Scientist: Here are the two chains. The target is a DUF1902 domain-containing protein from unclassified Nitrospira, possibly only one domain of it.
Target sequence: MKKPASVTLNVLGVREGETWCAIALEMSLLGYGKTFEKAFEDLQETIIAQVTYAIDHHQTIDHIFIPAEPHYFELHARLKSEALKNRFLNRIQSQQTVYRVGSMRVPRIKASSRPEPQPVS
Starting binder, a 64-residue minibinder: SLREIRREAVRLFKERGLPADIFRAGRQSKEDLEEIVREAEKYAGDDGEIRRVIEKLKEAAEAL

Backbone model:
């Protein structure tokens, strides 16, 4: 019955020019890539590196969990809501290739644990 | 571009085991970049790649 210690992070992808940036909103951490999927993978590596650094240097959880500015969360919520409405109405989503939303599950228990990927919605 | 400079900076800091949260989201103003430069310089030492990305960040801050 014991739940694994983990958190789910909200991920916002933003394309600028030819480079995607993936942002873990609860941590303000970034990943980059030529596709959203590559930026998401790079973000996982950033989170692992930052958690490792924080433990090695005795930083508190508050040092790791610095949330992004509220407008990022609002944009993420609007994009997620629009995607859900389009699926409910069986419509092609009109949001373009410059924004993506996703989620990422990260375990909290181990200092060297890697974040576990979740399917990107 | 600033995004490409930040991409390089995050990659280097991760490879060197240095704190990549210096480059966290929302730190994009001129003042933010100047602060980022000051923080990153603490880790540069004799590393030519880190020094080069810091110079690019300084140039980006001047453009703002």
């Amino acid at each position: 019955m014991k739940k694994p210690a983990s958190v789910t992070l909200n991920v916002l992808g933003v394309r600028e020019g030819e480079t995607w940036c993936a942002i873990a909103l609860e941590m303000s951490l970034l990943g980059y890539g030529k596709t959203f999927e590559k930026a998401f993978e790079d973000l996982q590596e950033t989170i692992i590196a930052q958690v490792t650094y924080a433990i090695d240097h005795h930083q508190t959880i508050d040092h790791i969990f610095i949330p992004a500015e509220p407008h990022y969360f609002e944009l993420h919520a609007r994009l997620k809501s629009e995607a859900l409405k389009n699926r409910f109405l069986n419509r092609i989503q009109s949001q373009q290739t410059v924004y993506r939303v996703g989620s990422m599950r990260v375990p909290r228990i181990k200092a060297s644990s890697r974040p576990e990927p979740q399917p990107v919605s | 571009s600033l995004r490409e400079i930040r991409r390089e900076a995050v990659r280097l800091f991760k490879e060197r085991g240095l704190p990549a949260d210096i480059f966290r989201a929302g730190r994009q103003s001129k003042e933010d970049l100047e602060e980022i430069v000051r923080e990153a310089e603490k880790y540069a030492g004799d590393d030519g790649e880190i020094r080069r990305v810091i110079e690019k960040l300084k140039e980006a801050a001047e453009a703002l």
Where does the binder sit?

Colleague: On a face built from target strands (Glu16, Thr19, Ile23, Ser28, Leu29, Leu30, Tyr32), helices (Asp42, Glu45, Thr46, Ala49, Gln50, Tyr53, His63, Tyr72) and the loop residues Ile66 and Glu69. The binder's first helix lays Arg3, Arg7 and Val10 against Tyr32, and its Lys14 reaches Asp42 and Thr46. The loop that follows, around residues 19 to 25, runs past Tyr53, Gln50, Ile23, Ser28 and Ile66. From the second helix, Tyr43 hydrogen-bonds to Tyr53. Structures and binding effects alike are computed, not measured, and may be mistaken. Each edit is tried on the best design so far, the parent.

Scientist: Round 1 is Arg3Val + Ala25Ser. Arg3 lies against target Glu16, Thr19 and Tyr32, with a salt bridge to Glu16 and a hydrogen bond to Thr19's backbone. Ala25, in the loop, touches Ile23 and shares a backbone-to-backbone hydrogen bond with Ser28. With both swapped in, does the binder hold onto the target any differently?

Colleague: Yes, it is predicted to lose hold, and badly. The parent stays. The binder shifts to a different pose, where Val3 meets Ile23, Ser28, Leu30, Ala68 and Tyr72, and Ser25 has no lasting contact. A greasy side chain probably suits the spot beside charged Glu16 poorly, though the two edits can't be separated.

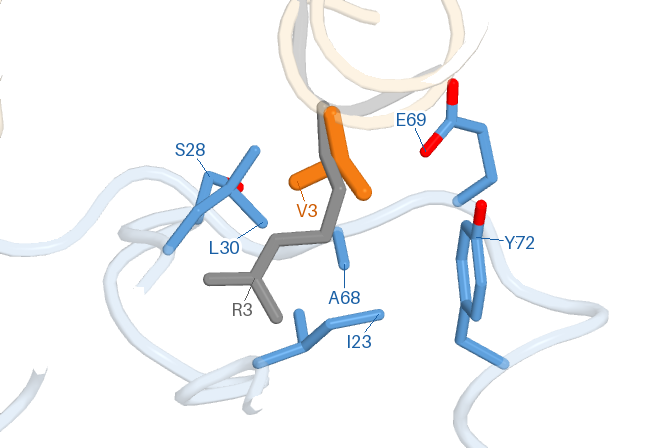
Arg3Val with the old binder laid onto the new pose: old side chain gray, new one orange, target residues blue, including Ile23, Leu30 and Tyr72. Each close-up shows one of several predicted models, with close polar atoms joined by dashes; the discussion ignores those that don't recur across predictions.

Scientist: Round 2 is Ala20Arg alone. Ala20 sits in the loop and makes a backbone hydrogen bond to target Gln50. Would you anticipate weaker binding than the parent's?

Colleague: Yes, weaker binding is predicted, so the parent stays. Arg20 does gain a salt bridge with Asp42 and a hydrogen bond to Thr46. But Lys14 loses its bond to Asp42's backbone and turns partly to Glu45, while Arg3 loses its salt bridge with Glu16. Perhaps two positive side chains now compete for the same acidic patch.

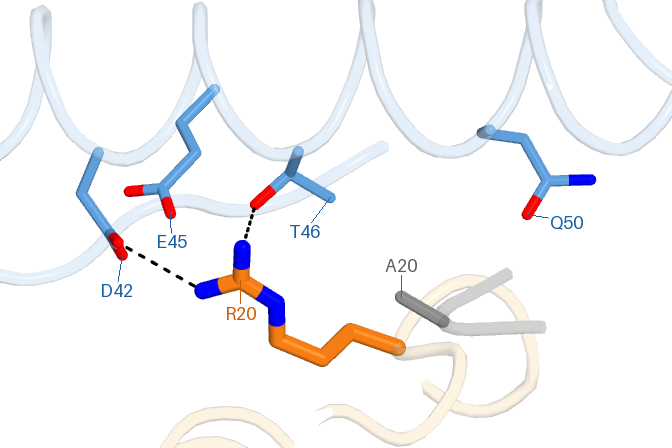
Ala20Arg beside target residues Asp42, Glu45, Thr46 and Gln50.

Scientist: Round 3 is Arg3Ala + Gly17Leu. Arg3 still has its Glu16 salt bridge and its contacts with Thr19 and Tyr32; Gly17, just after the first helix, only grazes Tyr53. Does binding drop?

Colleague: It drops a long way, by prediction, and the parent is kept. The model finds no dependable arrangement, so there are no new contacts to read. Alanine can't replace arginine's polar contacts, but Gly17Leu may share the blame.

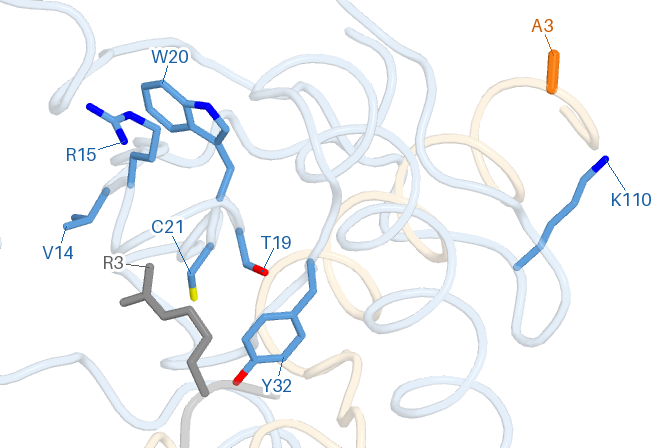
Arg3Ala laid onto the earlier design's pose, near target residues Thr19, Tyr32 and Lys110.

Scientist: Round 4 is Arg24Ser. Arg24, in the loop, lies across target Ser28 and Ile66. Does the swap change how well the binder holds on?

Colleague: It does: the predicted hold is far weaker, and the parent remains. Again the pose can't be trusted in detail. This edit stands alone, so the loss belongs to position 24. Serine is probably too short to cover what arginine covers.

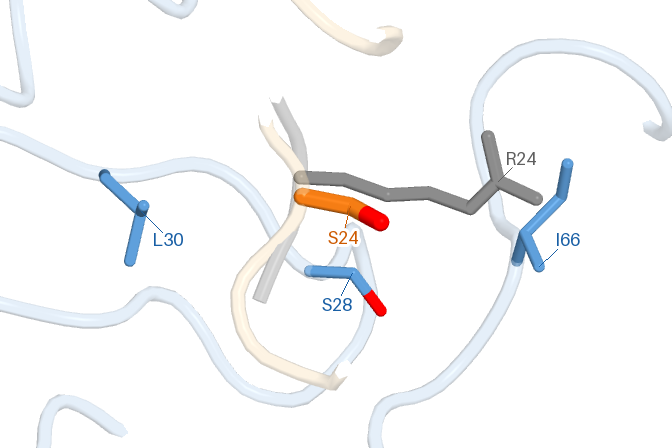
Arg24Ser near target residues Ser28, Leu30 and Ile66.

Scientist: Round 5 is Arg3Leu + Arg7Lys. Arg3 has the contacts already described, and Arg7, one helical turn on, lies against Tyr32. Should we anticipate weaker binding than the parent's?

Colleague: Yes, much weaker binding is predicted, and the parent stands. No reliable contacts emerge for either residue. Leucine, like valine, puts a greasy side chain near Glu16, which may be the trouble, but this round alone can't clear Arg7Lys.

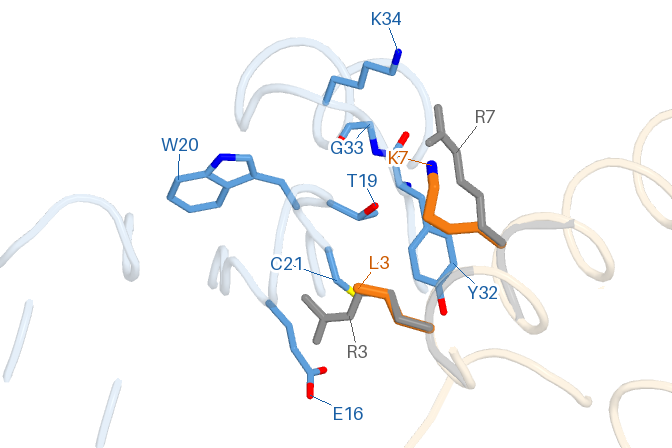
Arg3Leu + Arg7Lys laid onto the earlier design's pose, near target residues Glu16, Thr19 and Tyr32.

Scientist: Round 6 is Arg3Ser + Arg7Lys, starting from the same two arginines and the same contacts. Does binding drop?

Colleague: No, it is predicted to climb, and this double variant becomes the parent. Ser3 hydrogen-bonds to Glu16, Lys7 keeps its place against Tyr32, and Ala25 now also touches Tyr72. Since round 5 carried the same Arg7Lys, the gap between the two rounds comes from position 3: serine is favored over leucine, plausibly because it is small and polar beside an acid. How the gain over the old parent divides between the two edits is unknown.

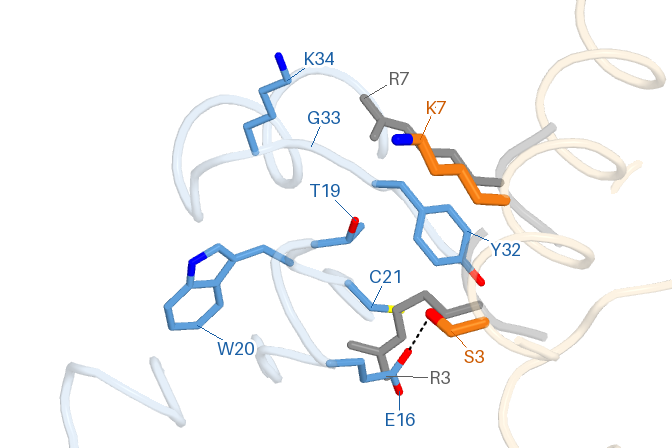
Arg3Ser + Arg7Lys near target residues Glu16, Thr19 and Tyr32.

Scientist: Round 7 is Lys7Val on that new parent. Lys7 rests against Tyr32. Any difference in how the binder holds on?

Colleague: A large one: the binder is predicted to lose much of its hold, so the parent keeps Lys7. Val7 still touches Tyr32, yet Ser3 loses its contact surface on Glu16 and Glu4 loses its hydrogen bond to Thr19. Valine lacks lysine's length and positive charge, which may be what this position needs.

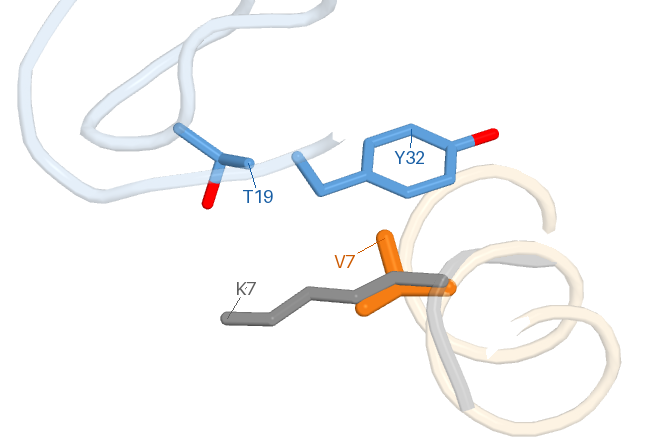
Lys7Val beside target residues Thr19 and Tyr32.

Scientist: Round 8 is Pro19Leu + Phe23Tyr, both in the loop. Pro19 lies against Tyr53, and Phe23 just brushes Leu30. Would you anticipate a weaker binder than the parent?

Colleague: Yes, far weaker, according to the prediction, and the parent is unchanged. The modelled pose is too uncertain to show new contacts. Leucine is more flexible than proline, which might unsettle the loop, but either edit could be responsible.

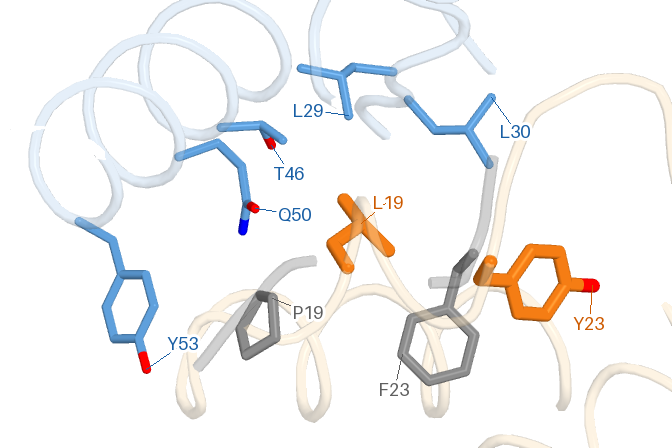
Pro19Leu + Phe23Tyr near target residues Leu29, Leu30, Gln50 and Tyr53.

Scientist: Round 9 is Glu4Leu + Ala20Pro. Glu4, on the first helix, hydrogen-bonds to Thr19; Ala20 makes its backbone hydrogen bond to Gln50. Does binding to the target drop?

Colleague: No, it rises in the prediction, and the pair joins the parent. Leu4 merely skims Thr19. Pro20 gives up the bond to Gln50 but lies against Thr46, Ala49 and Gln50, and Lys14 now touches Ala49 too. Proline's larger nonpolar surface may help, though Glu4Leu could also contribute.

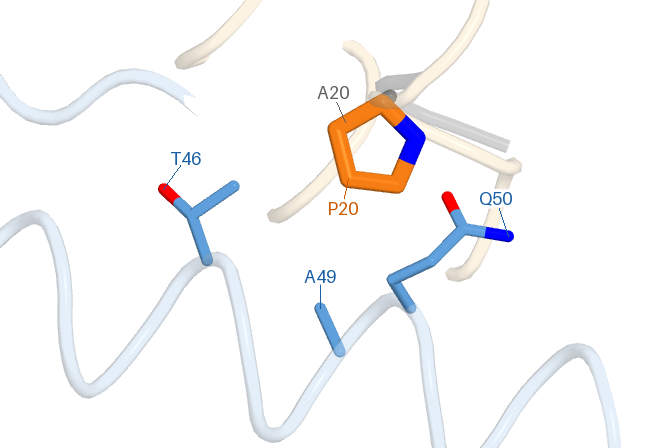
Ala20Pro against target residues Thr46, Ala49 and Gln50.

Scientist: Round 10 is Lys7Leu + Ala25Thr. Lys7 lies on Tyr32; Ala25 touches Ile23 and Tyr72 and keeps its backbone pairing with Ser28. Does this variant grip the target differently?

Colleague: Yes, its predicted grip is much poorer, and the parent carries on unchanged. There is no trustworthy pose to describe. Leucine, like valine, removes the positive charge at position 7, a likely factor, but Ala25Thr came along with it.

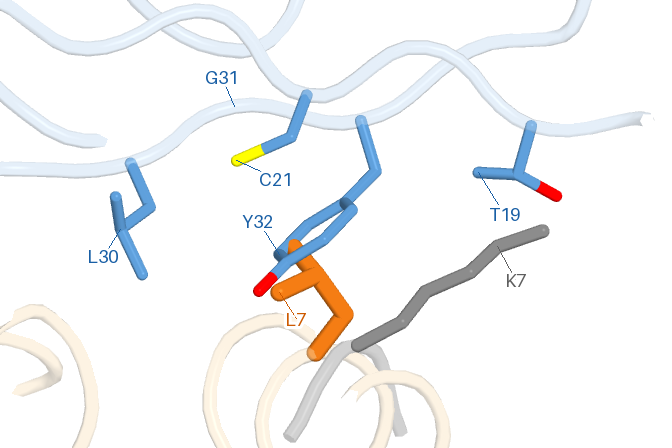
Lys7Leu laid onto the earlier design's pose, near target residues Thr19, Leu30 and Tyr32.

Scientist: Round 11 is Arg6Met + Leu18Phe. Arg6, on the first helix, skims Leu30 and Tyr32, and Leu18, at the start of the loop, skims Tyr53. Is weaker binding to be anticipated?

Colleague: No, comparable binding is predicted, so the parent is retained. Met6 still grazes Tyr32 and Phe18 still grazes Tyr53, while Ala25 loses touch with Tyr72. Both positions sit at the edge of the contact, which probably explains the small effect.

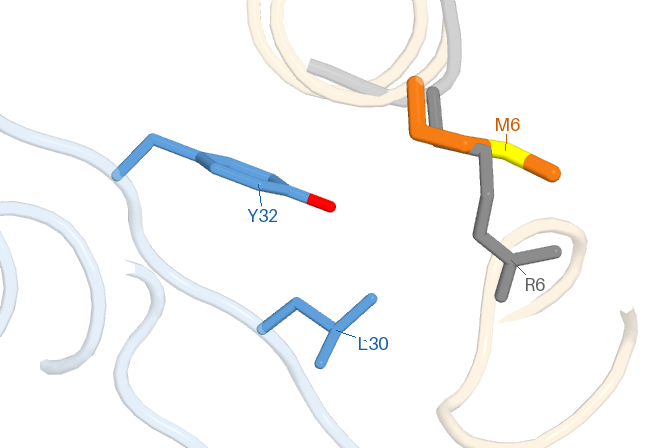
Arg6Met near target residues Leu30 and Tyr32.

Scientist: Round 12 is Asp21Pro + Gly26Ala. Asp21 lies on Gln50 and makes a backbone hydrogen bond to it; Gly26 makes a backbone hydrogen bond to Tyr72. Does binding drop?

Colleague: Yes, a plain drop is predicted, and the parent stays. Pro21 loses Gln50 and only skims Ser28 and Leu29. Ala26 keeps its bond and adds contact with Tyr72. Arg6 gains a salt bridge with Glu16, but Ala25 loses its pairing with Ser28. Those lost backbone bonds may outweigh the gains; which edit costs more is unclear.

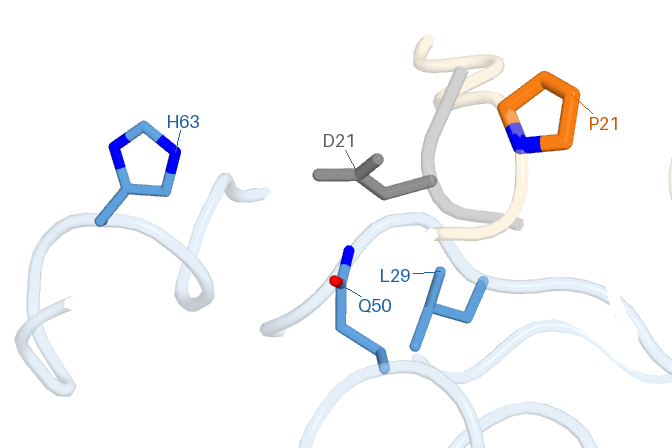
Asp21Pro near target residues Leu29, Gln50 and His63.

Scientist: Round 13 is Asp21Asn alone, at that same loop position beside Gln50. Does it alter the binder's hold?

Colleague: Yes, for the better, by prediction, and Asn21 enters the parent. It keeps both the contact and the backbone bond with Gln50, and its side chain adds a hydrogen bond to His63's backbone. Arg6 now rests on Leu30, while Ala25 loses Tyr72. The added bond is the likeliest reason, and no other edit shares the credit.

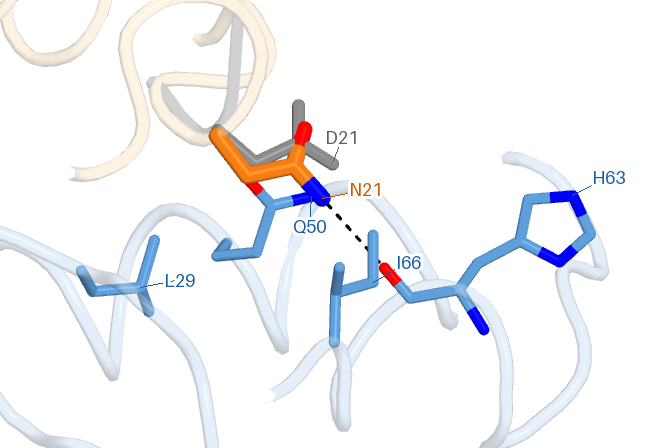
Asp21Asn near target residues Leu29, Gln50, His63 and Ile66.

Scientist: Round 14 is Arg6Gly + Ala25Asn. Arg6 rests on Leu30, and Ala25 pairs backbone to backbone with Ser28. Would you anticipate weaker binding than the parent's?

Colleague: Yes, somewhat weaker binding is predicted, and the parent is kept. Gly6 has no side chain to rest on Leu30 and only skims Tyr32; Asn25 holds no steady contact. The lost Ser28 pairing probably matters, but the edits can't be told apart.

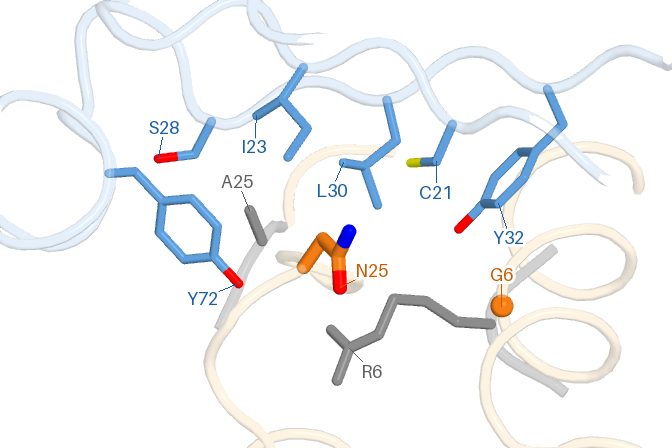
Arg6Gly + Ala25Asn near target residues Ser28, Leu30, Tyr32 and Tyr72.

Scientist: Round 15 is Val10Ile + Lys14Phe, both on the first helix. Val10 lies on Tyr32. Lys14 has a salt bridge with Asp42, hydrogen bonds to Asp42's backbone and to Thr46, and contact with Thr46 and Ala49. Does binding fall?

Colleague: It falls, by prediction, and the parent holds its place. Ile10 moves over to Leu30, and Phe14 lies against Glu45 and Ala49. Phenylalanine can't make a salt bridge with Asp42, which likely costs something, though Val10Ile may add to the loss.

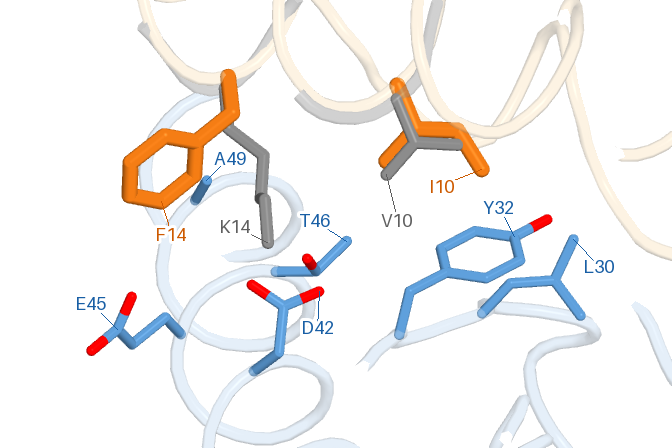
Val10Ile + Lys14Phe near target residues Leu30, Tyr32, Asp42 and Thr46.

Scientist: Round 16 is Arg24Leu + Ala25Phe. Arg24 covers Ser28 and Ile66; Ala25 has its backbone pairing with Ser28. Does the binder hold on any differently?

Colleague: Yes, less well, the prediction says, so the parent remains. Yet Leu24 still covers Ser28 and Ile66, and Phe25 keeps the pairing while adding Ile23, Ser28, Leu30 and Tyr72. Val10 does lose Tyr32, but the contacts don't really explain the result.

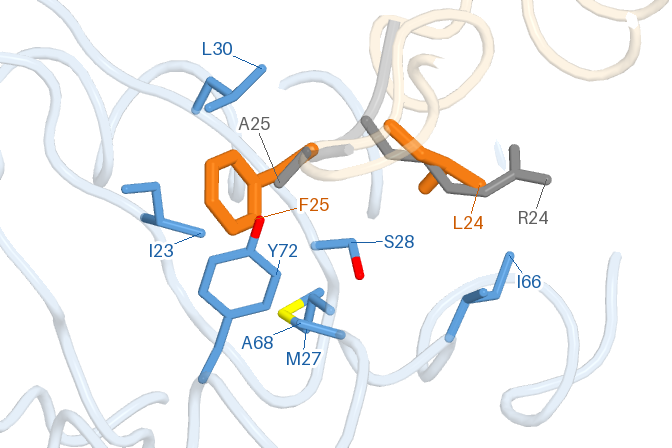
Arg24Leu + Ala25Phe near target residues Ile23, Ser28, Leu30, Ile66 and Tyr72.

Scientist: Round 17 is Lys7Arg, with Lys7 lying on Tyr32. Is a weaker binder to be anticipated?

Colleague: No, about equal binding is predicted, and the parent keeps Lys7. Arg7 stays on Tyr32 and adds contact and a hydrogen bond with Thr19, with no clear benefit. Both side chains are long and positive, which fits the similar result.

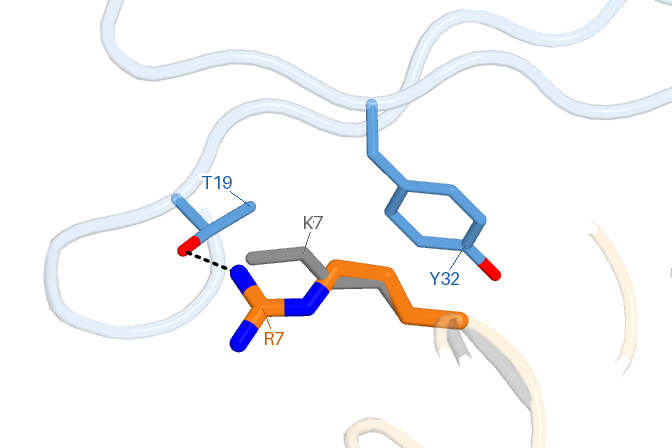
Lys7Arg beside target residues Thr19 and Tyr32.

Scientist: Which design is the overall best?

Colleague: The parent from round 13, carrying Arg3Ser + Glu4Leu + Arg7Lys + Ala20Pro + Asp21Asn. It is predicted to bind far better than the start, with a confident modelled interface.
Final binder: SLSLIRKEAVRLFKERGLPPNIFRAGRQSKEDLEEIVREAEKYAGDDGEIRRVIEKLKEAAEAL

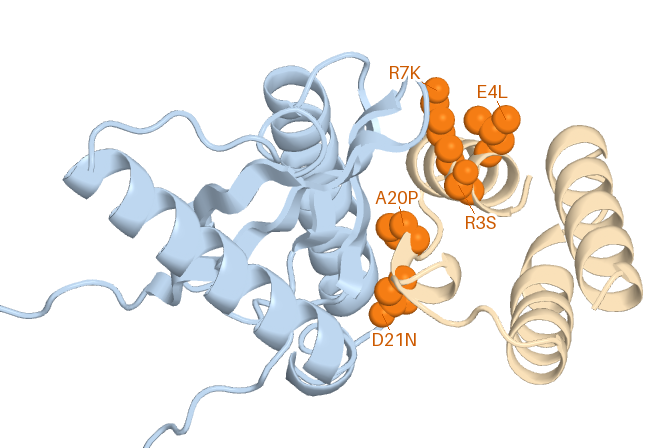
The whole final complex, target pale blue and binder pale orange, with side chains that differ from the start as orange spheres.

Scientist: So what does this target want from a binder?

Colleague: Going by the predictions, a positive first helix and a snug loop. Position 7 favors a long, positive side chain over Tyr32: lysine and arginine score alike, and valine alone does badly. Lys14 looks worth keeping for Asp42 and Thr46, though its replacement was tried only alongside another edit. At position 3, small polar serine is favored over leucine; valine and alanine also did badly, but in mixed company.

In the loop, position 21 favors asparagine, which reaches Gln50 and His63. Position 20 favors proline over a bulky charge, with some doubt because Glu4Leu arrived with it. Arg24 should not shrink to serine. Keep Ala25 and its pairing with Ser28: serine, threonine, asparagine and phenylalanine all came with losses, though never alone. Pro19 against Tyr53 also seems best left in place, with the same caution. And extra contacts are no guarantee: Ala20Arg and the Ala25Phe pair both gained some and were still predicted to bind less well.